The target is a transporter from Vibrionales.

Target sequence: MTFPNLKRYVAIVLLALLPFAAYSADESKADHYEGIEIEVNINTASSHELATLLLGVGEKKAQQIVSYREVHGEFKHADDLQQVKGIGQATVDKNRSRIRL

Starting antibody Fv, with the heavy (HC) and light (LC) chains each numbered sequentially: VH: EVQLVESGGGLVQPGGSLRLSCAASGFTFSKSSFNWVRQAPGKGLEWVGEIIVDYAYTTTHYAESVKGRFTISRDDSKNSLYLQMNSLKTEDTAVYYCAREVPGSGGKYDPNENEAPWGQGTTVTVSS VL: DIVMTQTPLSLSVTPGQPASISCKSSQSLQGFGGKSYLNWVLQKPGQSPQRLIYEGSNRASGVPDRFSGSGSGTDFTLKISRVEAEDVGVYYCMQDRVPQTFGQGTKLEIK

The two are predicted to dock like this:
């Protein structure tokens, strides 16, 4: 039973609650937090969780991710996020280490 | 050179268990995703399930007809894929194939890494 | 589950003539970059299946160029420009979303 990994949830809360826009848009800031494991399951996470945890994905795109998977079924690969309009290779690449399926 | 070889098939009674193996060679096993597909006598192909590798993580999916009874696993050190079949039913009687999926996005152009071979199959018979 | 419907289910062709097999899906198989979640598989008599086409239109290694896949969305076609005796077998379309599903198969015979 590992749903609340305190280390992971603390990192998520800190990233979500701070003036976080400066962190989410900067790959060097992501390197600064290497000791904190951030993960998000793109098949089960809410639109709010997706918007909070996926770099370069706002609330509108997060809602589109949820709508896409409800219509077409679960994603099999992280790159399948590119089926969602407005999500490109660069966005997927930024998030590879945190995406779970 | 690229090859998949299934083994472990046989005759088993309903309610029994069997473990199939699929040995791989000629490509990077640890970065590959695989399907199990079966074919009942005189019938078409039926997907059983898959094990997907994305980045460093794996996920499995199963056909509804086998969910909860069958488990796909892998051992990268042995370049081997497994299908554990429990609570077998007569309708599970089939030839079972392992097959490599085409690599997803980020795959390199390498002739061997673009191949999606099928094994020769192994026969499972579930009968009283 | 996405239902895959093949037509025809049986096809008898004179050697040297073209053949065409249709596959329709109950949901869109549109993928990224013009790719489709669709494959064509051939099972020759007494053999294991082999992949012919992946991502809707890409020929697998070693597949002759007389085989071509086309289509998008929900409608897909496999064409054989000149059928040869070695092409006999059962052709399946298969979609690779979750769960994966096969069409019923199309048996190709030489007339």
């Amino acid at each position: 039973m590992t749903f609340p990994n305190l280390k992971r949830y603390v990192a998520i809360v800190l990233l979500a609650l701070l003036p976080f826009a400066a962190y989410s848009a900067d790959e060097s800031k992501a390197d600064h937090y290497e000791g904190i494991e951030i993960e998000v399951n793109i098949n089960t996470a809410s639109s709010h969780e997706l918007a909070t945890l996926l770099l370069g994905v706002g609330e509108k795109k997060a809602q589109q991710i949820v709508s896409y998977r409800e219509v077409h079924g679960e994603f099999k690969h992280a790159d399948d996020l590119q089926q969602v309009k407005g999500i490109g290779q660069a966005t997927v690449d930024k998030n590879r280490s945190r995406i779970r399926l | 050179e690229v090859q998949l070889v299934e083994s472990g098939g046989g005759l088993v009674q309903p309610g029994g268990s069997l473990r199939l193996s699929c040995a791989a060679s000629g490509f990077t096993f640890s970065k590959s995703s695989f399907n199990w597909v079966r074919q009942a006598p005189g019938k078409g192909l039926e997907w059983v399930g898959e094990i997907i590798v994305d980045y460093a993580y794996t996920t499995t999916h199963y056909a509804e007809s086998v969910k909860g009874r069958f488990t796909i696993s892998r051992d990268d050190s042995k370049n081997s894929l497994y299908l554990q079949m429990n609570s077998l039913k007569t309708e599970d009687t089939a030839v079972y194939y392992c097959a490599r999926e085409v690599p997803g996005s980020g795959g390199k152009y390498d002739p061997n890494e673009n191949e999606a071979p099928w094994g020769q199959g192994t026969t499972v018979t579930v009968s009283s | 589950d996405i239902v895959m419907t093949q037509t025809p289910l049986s096809l008898s062709v004179t050697p040297g003539q073209p053949a065409s097999i249709s596959c329709k899906s109950s949901q869109s198989l549109q993928g990224f970059g013009g790719k489709s979640y669709l494959n064509w598989v051939l099972q020759k008599p007494g053999q294991s299946p082999q992949r012919l086409i992946y991502e809707g239109s890409n020929r697998a290694s070693g597949v002759p160029d007389r085989f071509s896949g086309s289509g998008s969305g929900t409608d897909f076609t496999l064409k054989i420009s000149r059928v040869e005796a070695e092409d006999v077998g059962v052709y399946y379309c298969m979609q690779d979303r979750v769960p994966q599903t096969f069409g019923q198969g199309t048996k190709l015979e030489i007339k």

All structures and binding outcomes here are computed predictions, and none is a measurement.

## Round 1: HC Y57H/LC Y37G

Following HC Y57H/LC Y37G, the target is predicted to be bound far worse than by the starting design, which remains the running best. Beforehand, HC Y57 in CDR-H2 packs against and hydrogen-bonds to target R100, and LC Y37 in CDR-L1 does the same with target D80. The variant has no reliable pose, and this round alone cannot separate the substitutions.

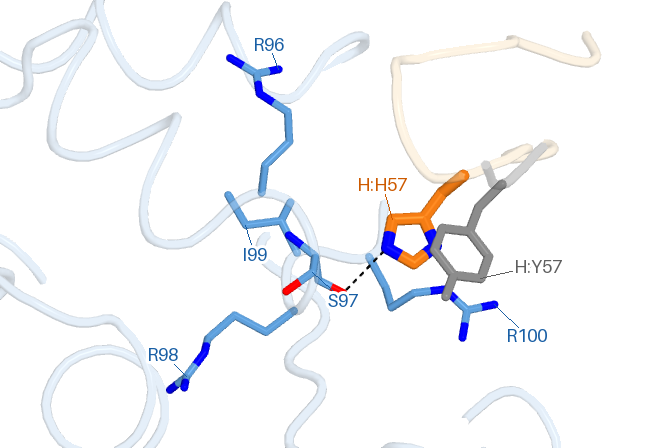
HC Y57H near target R96 to R100, with the old side chain gray, the new one orange and target residues blue. These views use one predicted model apiece and draw its polar contacts as dashes; the text counts only contacts that most of the models share.

## Round 2: HC Y57H

Introducing HC Y57H alone increases predicted affinity, and the substitution is carried forward. Histidine still rests against target R100 but lacks the hydrogen bond, and HC T59 loses its bond to the backbone of target L101, so the contacts do not explain the gain. The result does point to LC Y37G as the damaging change in round 1, probably because glycine leaves no side chain to meet target D80.

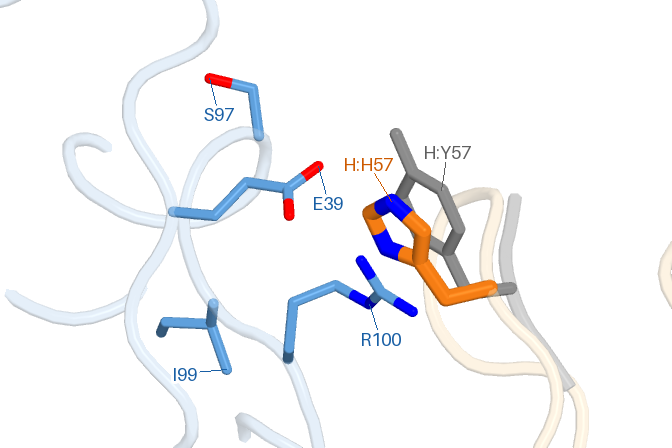
HC Y57H with target E39, S97, I99 and R100.

## Round 3: HC I52R/H57Y

Given HC I52R/H57Y, the binder is expected to bind far worse than the running best. HC I52 in CDR-H2 lies against target K76, and HC H57 against target R100, whereas the variant cannot be placed with confidence. Since H57Y restores the starting tyrosine, which supported a pose, suspicion falls on I52R and the positive charge it would put beside a lysine.

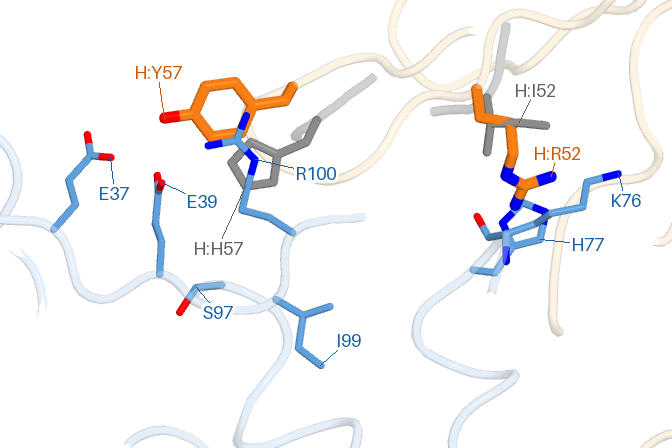
HC I52R/H57Y laid onto the earlier pose, with target K76, H77 and R100.

## Round 4: LC F32L

For LC F32L, the computed result is a large loss in binding relative to the running best. LC F32 in CDR-L1 lies against target D79 and Q82, and with leucine no dependable complex emerges. Leucine is also hydrophobic, which suggests that the size or flat face of the ring matters.

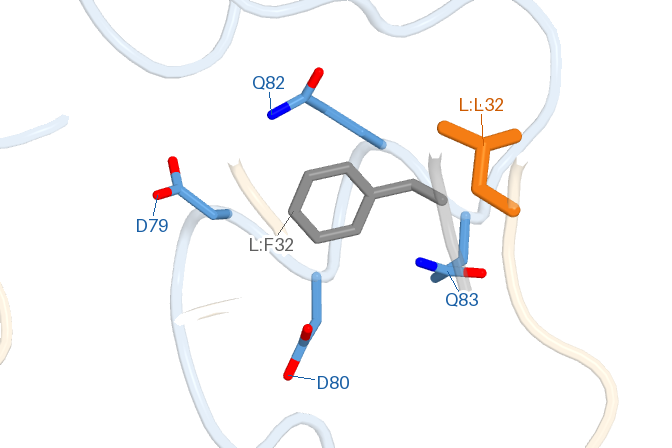
LC F32L with target D79, D80, Q82 and Q83.

## Round 5: LC R97K

The sequence containing LC R97K is predicted to bind much more loosely than the running best. LC R97 in CDR-L3 hydrogen-bonds to target Y68 and leans on target H72, while the lysine variant's placement is uncertain. Positive charge alone appears insufficient, perhaps because lysine lacks arginine's reach and broad hydrogen-bonding head.

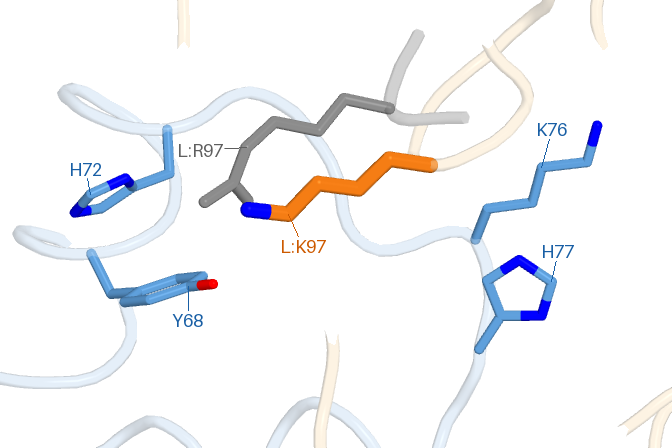
LC R97K with target Y68, H72, K76 and H77.

## Round 6: HC I52P

After HC I52P, modelled binding deteriorates sharply, and the running best stands. The isoleucine packs against target K76, but the proline variant yields no trustworthy pose. Proline may distort CDR-H2 as well as remove that packing, so added charge is not the only way to upset this position.

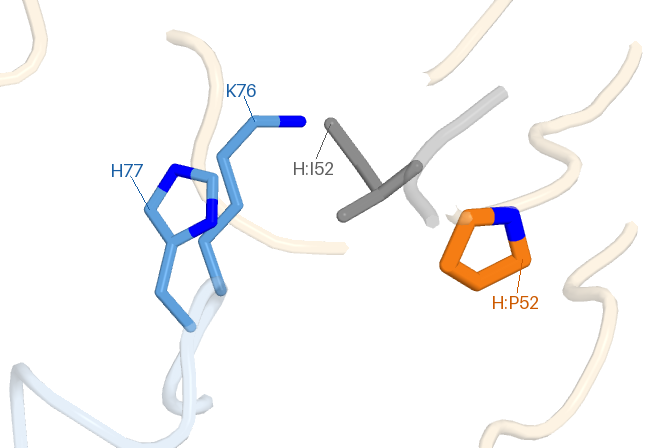
HC I52P with target K76 and H77.

## Round 7: LC G31R

Following LC G31R, the target is predicted to be bound far better, and this variant becomes the running best. The CDR-L1 glycine offers only a backbone hydrogen bond to target Q83, whereas arginine forms a salt bridge with target D80. LC Y37 also gains packing against target Q83, and LC R97 a hydrogen bond to the backbone of target H72. A long, positive side chain plausibly suits this acidic stretch of helix.

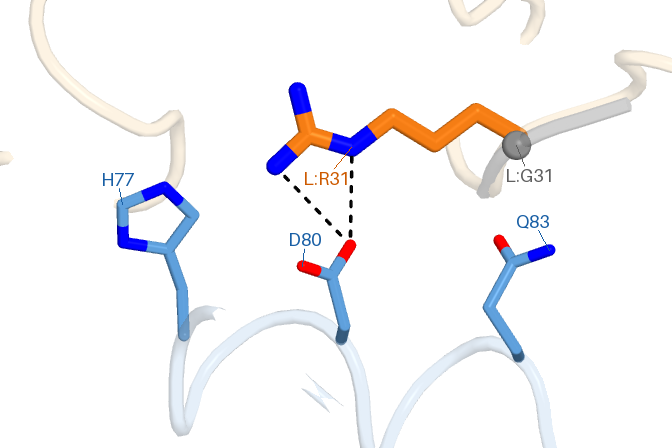
LC G31R with target H77, D80 and Q83.

## Round 8: LC R97F

Introducing LC R97F decreases predicted affinity, so it is not kept. Arginine's hydrogen bonds to target Y68 and the H72 backbone give way to a ring that only grazes target Y68, H72 and K76. In CDR-L1, LC R31 loses its salt bridge and LC F32 trades packing against target D80 for Q83. The missing polar contacts are a likely cause.

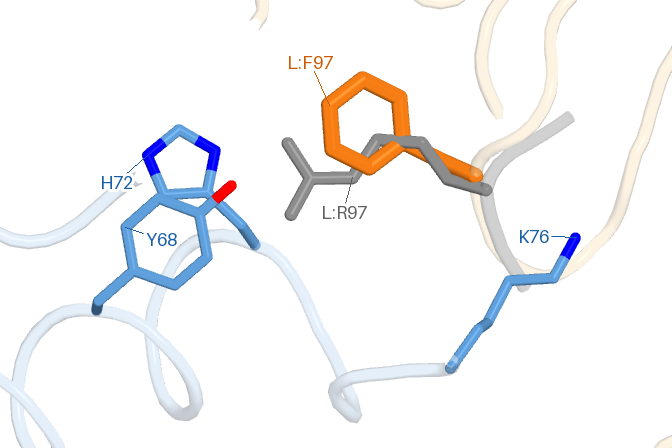
LC R97F with target Y68, H72 and K76.

## Round 9: HC E101L/LC R31N

Given HC E101L/LC R31N, the binder is expected to bind far worse than the running best. HC E101 in CDR-H3 just brushes target K76, and leucine makes no lasting contact. LC N31 replaces the salt bridge to target D80 with a hydrogen bond to target Q83, and HC E50, LC Q30 and LC F32 also shed contacts. Either substitution could contribute.

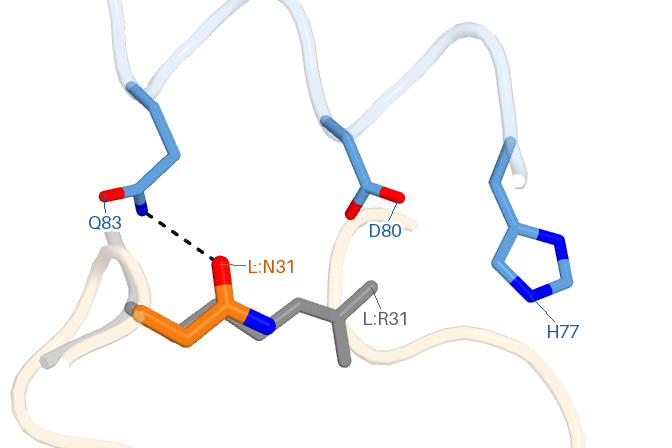
LC R31N with target H77, D80 and Q83.

## Round 10: HC D54R/G106L

For HC D54R/G106L, the predicted result is a large loss relative to the running best. HC D54 in CDR-H2 sits against target H77 and L101 and hydrogen-bonds to the backbone of target A78. HC G106 in CDR-H3 only skims target D79 and R96. The variant has no convincing pose. Both substitutions add bulk and one reverses a charge, but their effects cannot be separated.

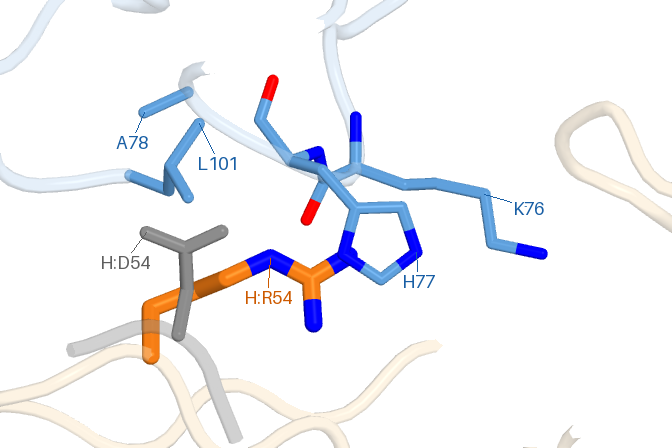
HC D54R laid onto the earlier pose, with target K76, H77, A78 and L101.

## Round 11: HC E50R

The sequence containing HC E50R is predicted to bind far more loosely than the running best. HC E50 in CDR-H2 packs against target K76 and forms a salt bridge with it. Arginine presumably turns that attraction into repulsion, and no reliable complex is found.

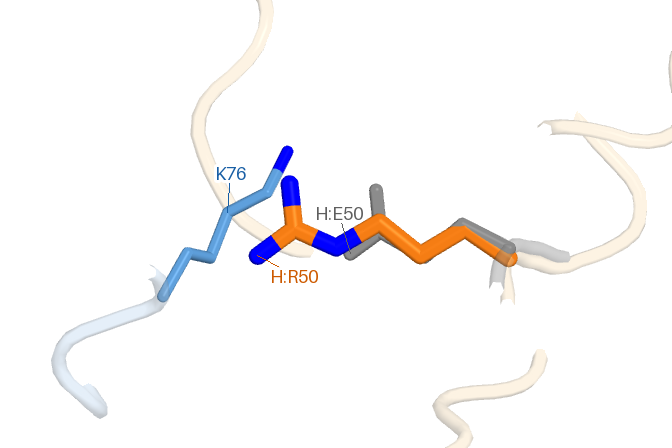
HC E50R laid onto the earlier pose, with target K76.

## Round 12: LC R31Y

After LC R31Y, computed binding deteriorates greatly, and arginine stays. Tyrosine hydrogen-bonds to target D80 and packs against target D80 and Q83, but these neutral contacts apparently cannot replace the salt bridge. The ring may also crowd its neighbours: LC F32 loses its packing and LC Y37 its hydrogen bond at target D80.

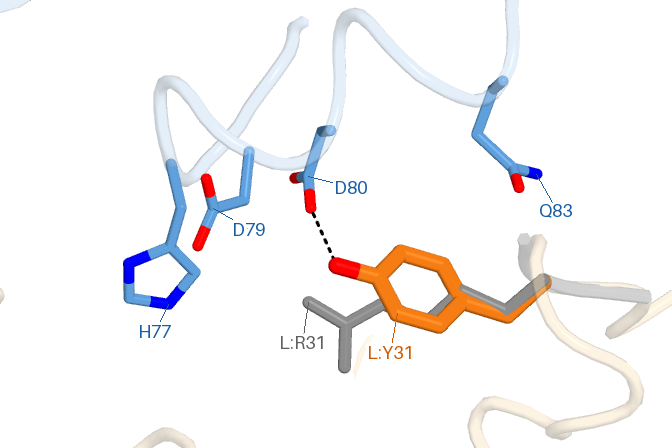
LC R31Y with target H77, D79, D80 and Q83.

## Round 13: HC S105N

Following HC S105N, the target is predicted to be bound about as well as by the running best, which is retained. The CDR-H3 serine scarcely reaches target D79, and asparagine finds no consistent partner. HC I52 gains packing against target H77 without evident benefit. HC position 105 seems peripheral.

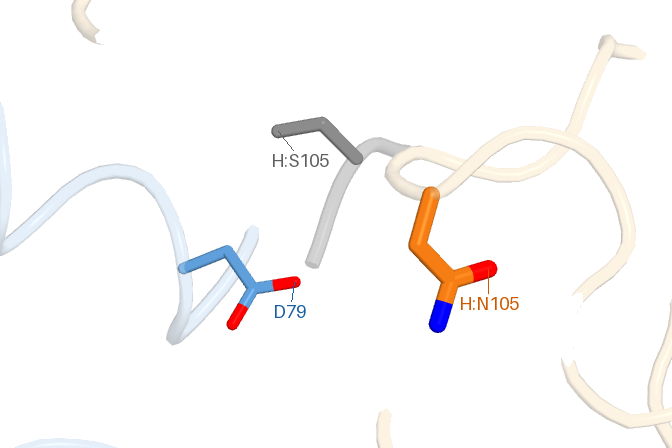
HC S105N with target D79.

## Round 14: LC F32I/V98Y

Introducing LC F32I/V98Y greatly decreases predicted affinity, and neither substitution is kept. LC F32 covers target D79, D80 and Q82, whereas isoleucine covers target Q82 and Q83, keeping the backbone hydrogen bond to Q83. In CDR-L3, LC V98 packs against target K76, which tyrosine hardly contacts, and HC E50 loses its packing there too. Both patches look disturbed, so neither substitution can be singled out.

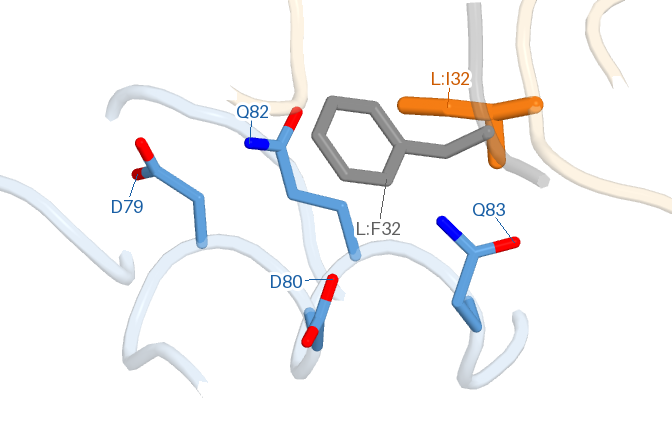
LC F32I with target D79, D80, Q82 and Q83.

## Round 15: LC R97T

Given LC R97T, the binder is expected to bind worse than the running best. Threonine seems too short for arginine's hydrogen bonds to target Y68 and H72, and makes only glancing contact with target K76. New contacts from HC I52 and E101 to target H77 do not compensate. As with lysine and phenylalanine, the result suggests a need for arginine's combination of length and hydrogen bonding.

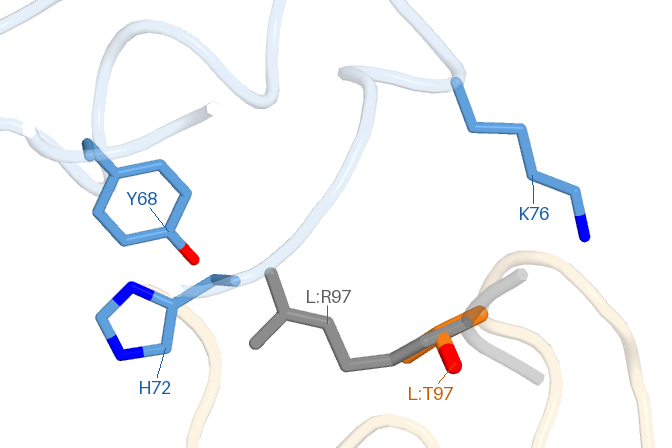
LC R97T with target Y68, H72 and K76.

## Round 16: LC F32Q

For LC F32Q, the modelled result is a large loss relative to the running best. Glutamine keeps the backbone hydrogen bond to target Q83 but none of the ring's packing against target D79, D80 and Q82. The LC R31 salt bridge also goes, as do contacts from LC Q30 and Y37 to target Q83. Phenylalanine may help seat the whole loop.

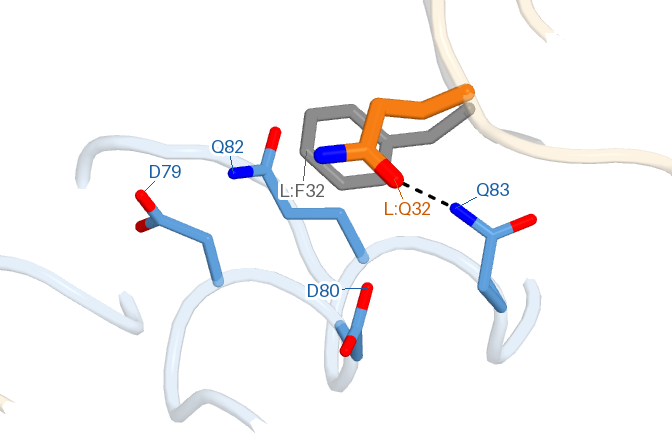
LC F32Q with target D79, D80, Q82 and Q83.

## Round 17: LC R31S

The sequence containing LC R31S is predicted to bind much more loosely than the running best. Serine hydrogen-bonds to target Q83 in place of the salt bridge to target D80, and LC R97 loses its bond to the backbone of target H72. Every neutral residue tried at LC position 31 belongs to a much poorer design, consistent with a preference for positive charge.

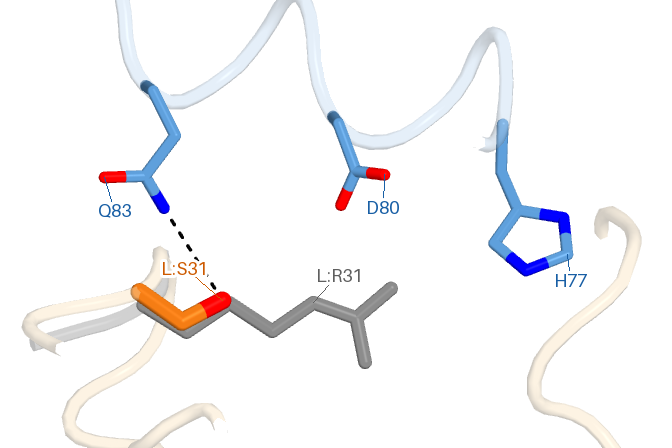
LC R31S with target H77, D80 and Q83.

## Round 18: HC G104Y/LC Q100P

After HC G104Y/LC Q100P, predicted binding improves, and both substitutions enter the running best. HC G104 in CDR-H3 has no stable contact, whereas tyrosine lies against target H77, D79 and D80 and hydrogen-bonds to D80. LC position 100 in CDR-L3 only brushes target K76 with either residue.

Elsewhere, HC E101 gains a hydrogen bond to target H77, LC F32 adds packing against target Q83, and LC R97 gains a backbone hydrogen bond to target K76 while losing its bond to H72. The LC R31 salt bridge disappears, so it may not be the whole reason arginine is favored there. The new tyrosine contacts are a plausible source of the gain, but neither substitution is tested alone.

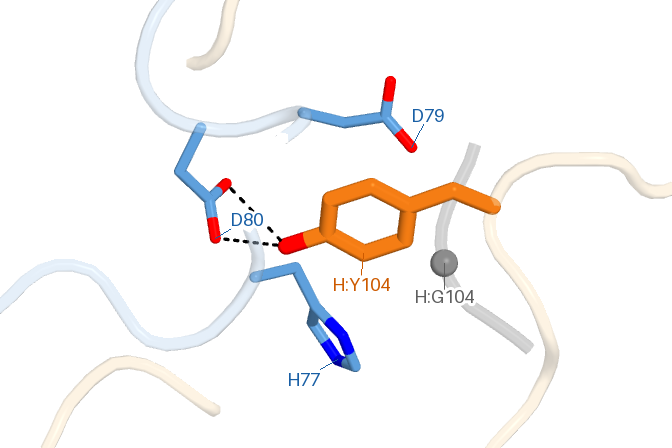
HC G104Y with target H77, D79 and D80.

## Overall best design

The round 18 variant is the overall best. It carries HC Y57H/G104Y and LC G31R/Q100P, has a confidently modelled interface, and is predicted to bind far better than the start.

Final sequence: VH: EVQLVESGGGLVQPGGSLRLSCAASGFTFSKSSFNWVRQAPGKGLEWVGEIIVDYAHTTTHYAESVKGRFTISRDDSKNSLYLQMNSLKTEDTAVYYCAREVPYSGGKYDPNENEAPWGQGTTVTVSS VL: DIVMTQTPLSLSVTPGQPASISCKSSQSLQRFGGKSYLNWVLQKPGQSPQRLIYEGSNRASGVPDRFSGSGSGTDFTLKISRVEAEDVGVYYCMQDRVPPTFGQGTKLEIK

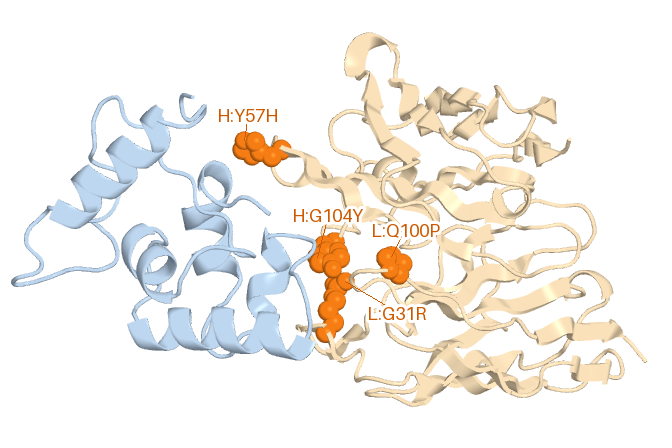
The whole final complex, with the target pale blue, the binder pale orange and the side chains that differ from the start as orange spheres.

## What the predictions favor

Around target K76, the predictions favor an acidic partner at HC E50 and compact hydrophobic packing from HC I52 and LC V98, supported by backbone hydrogen bonds from LC D96 and R97. Arginine is preferred at LC 97, where it reaches target Y68. HC D54 contacts target H77, A78 and L101, and HC Y55 covers target R96 and S97, though neither is varied alone. Histidine is favored over tyrosine at HC 57 for reasons the contacts leave open.

Along the target helix from D79 to Q83, the favored side chains are the aromatics LC F32 and Y37, with arginine at LC 31. Tyrosine at HC 104 extends this coverage, with a predicted benefit seen only alongside LC P100.

The changes to avoid are arginine at HC 50 or 52, proline at HC 52, loss of the ring at LC 32 or 37, and neutral replacements for LC R31 or R97. Even the conservative-looking LC F32L and LC R97K carry large predicted costs.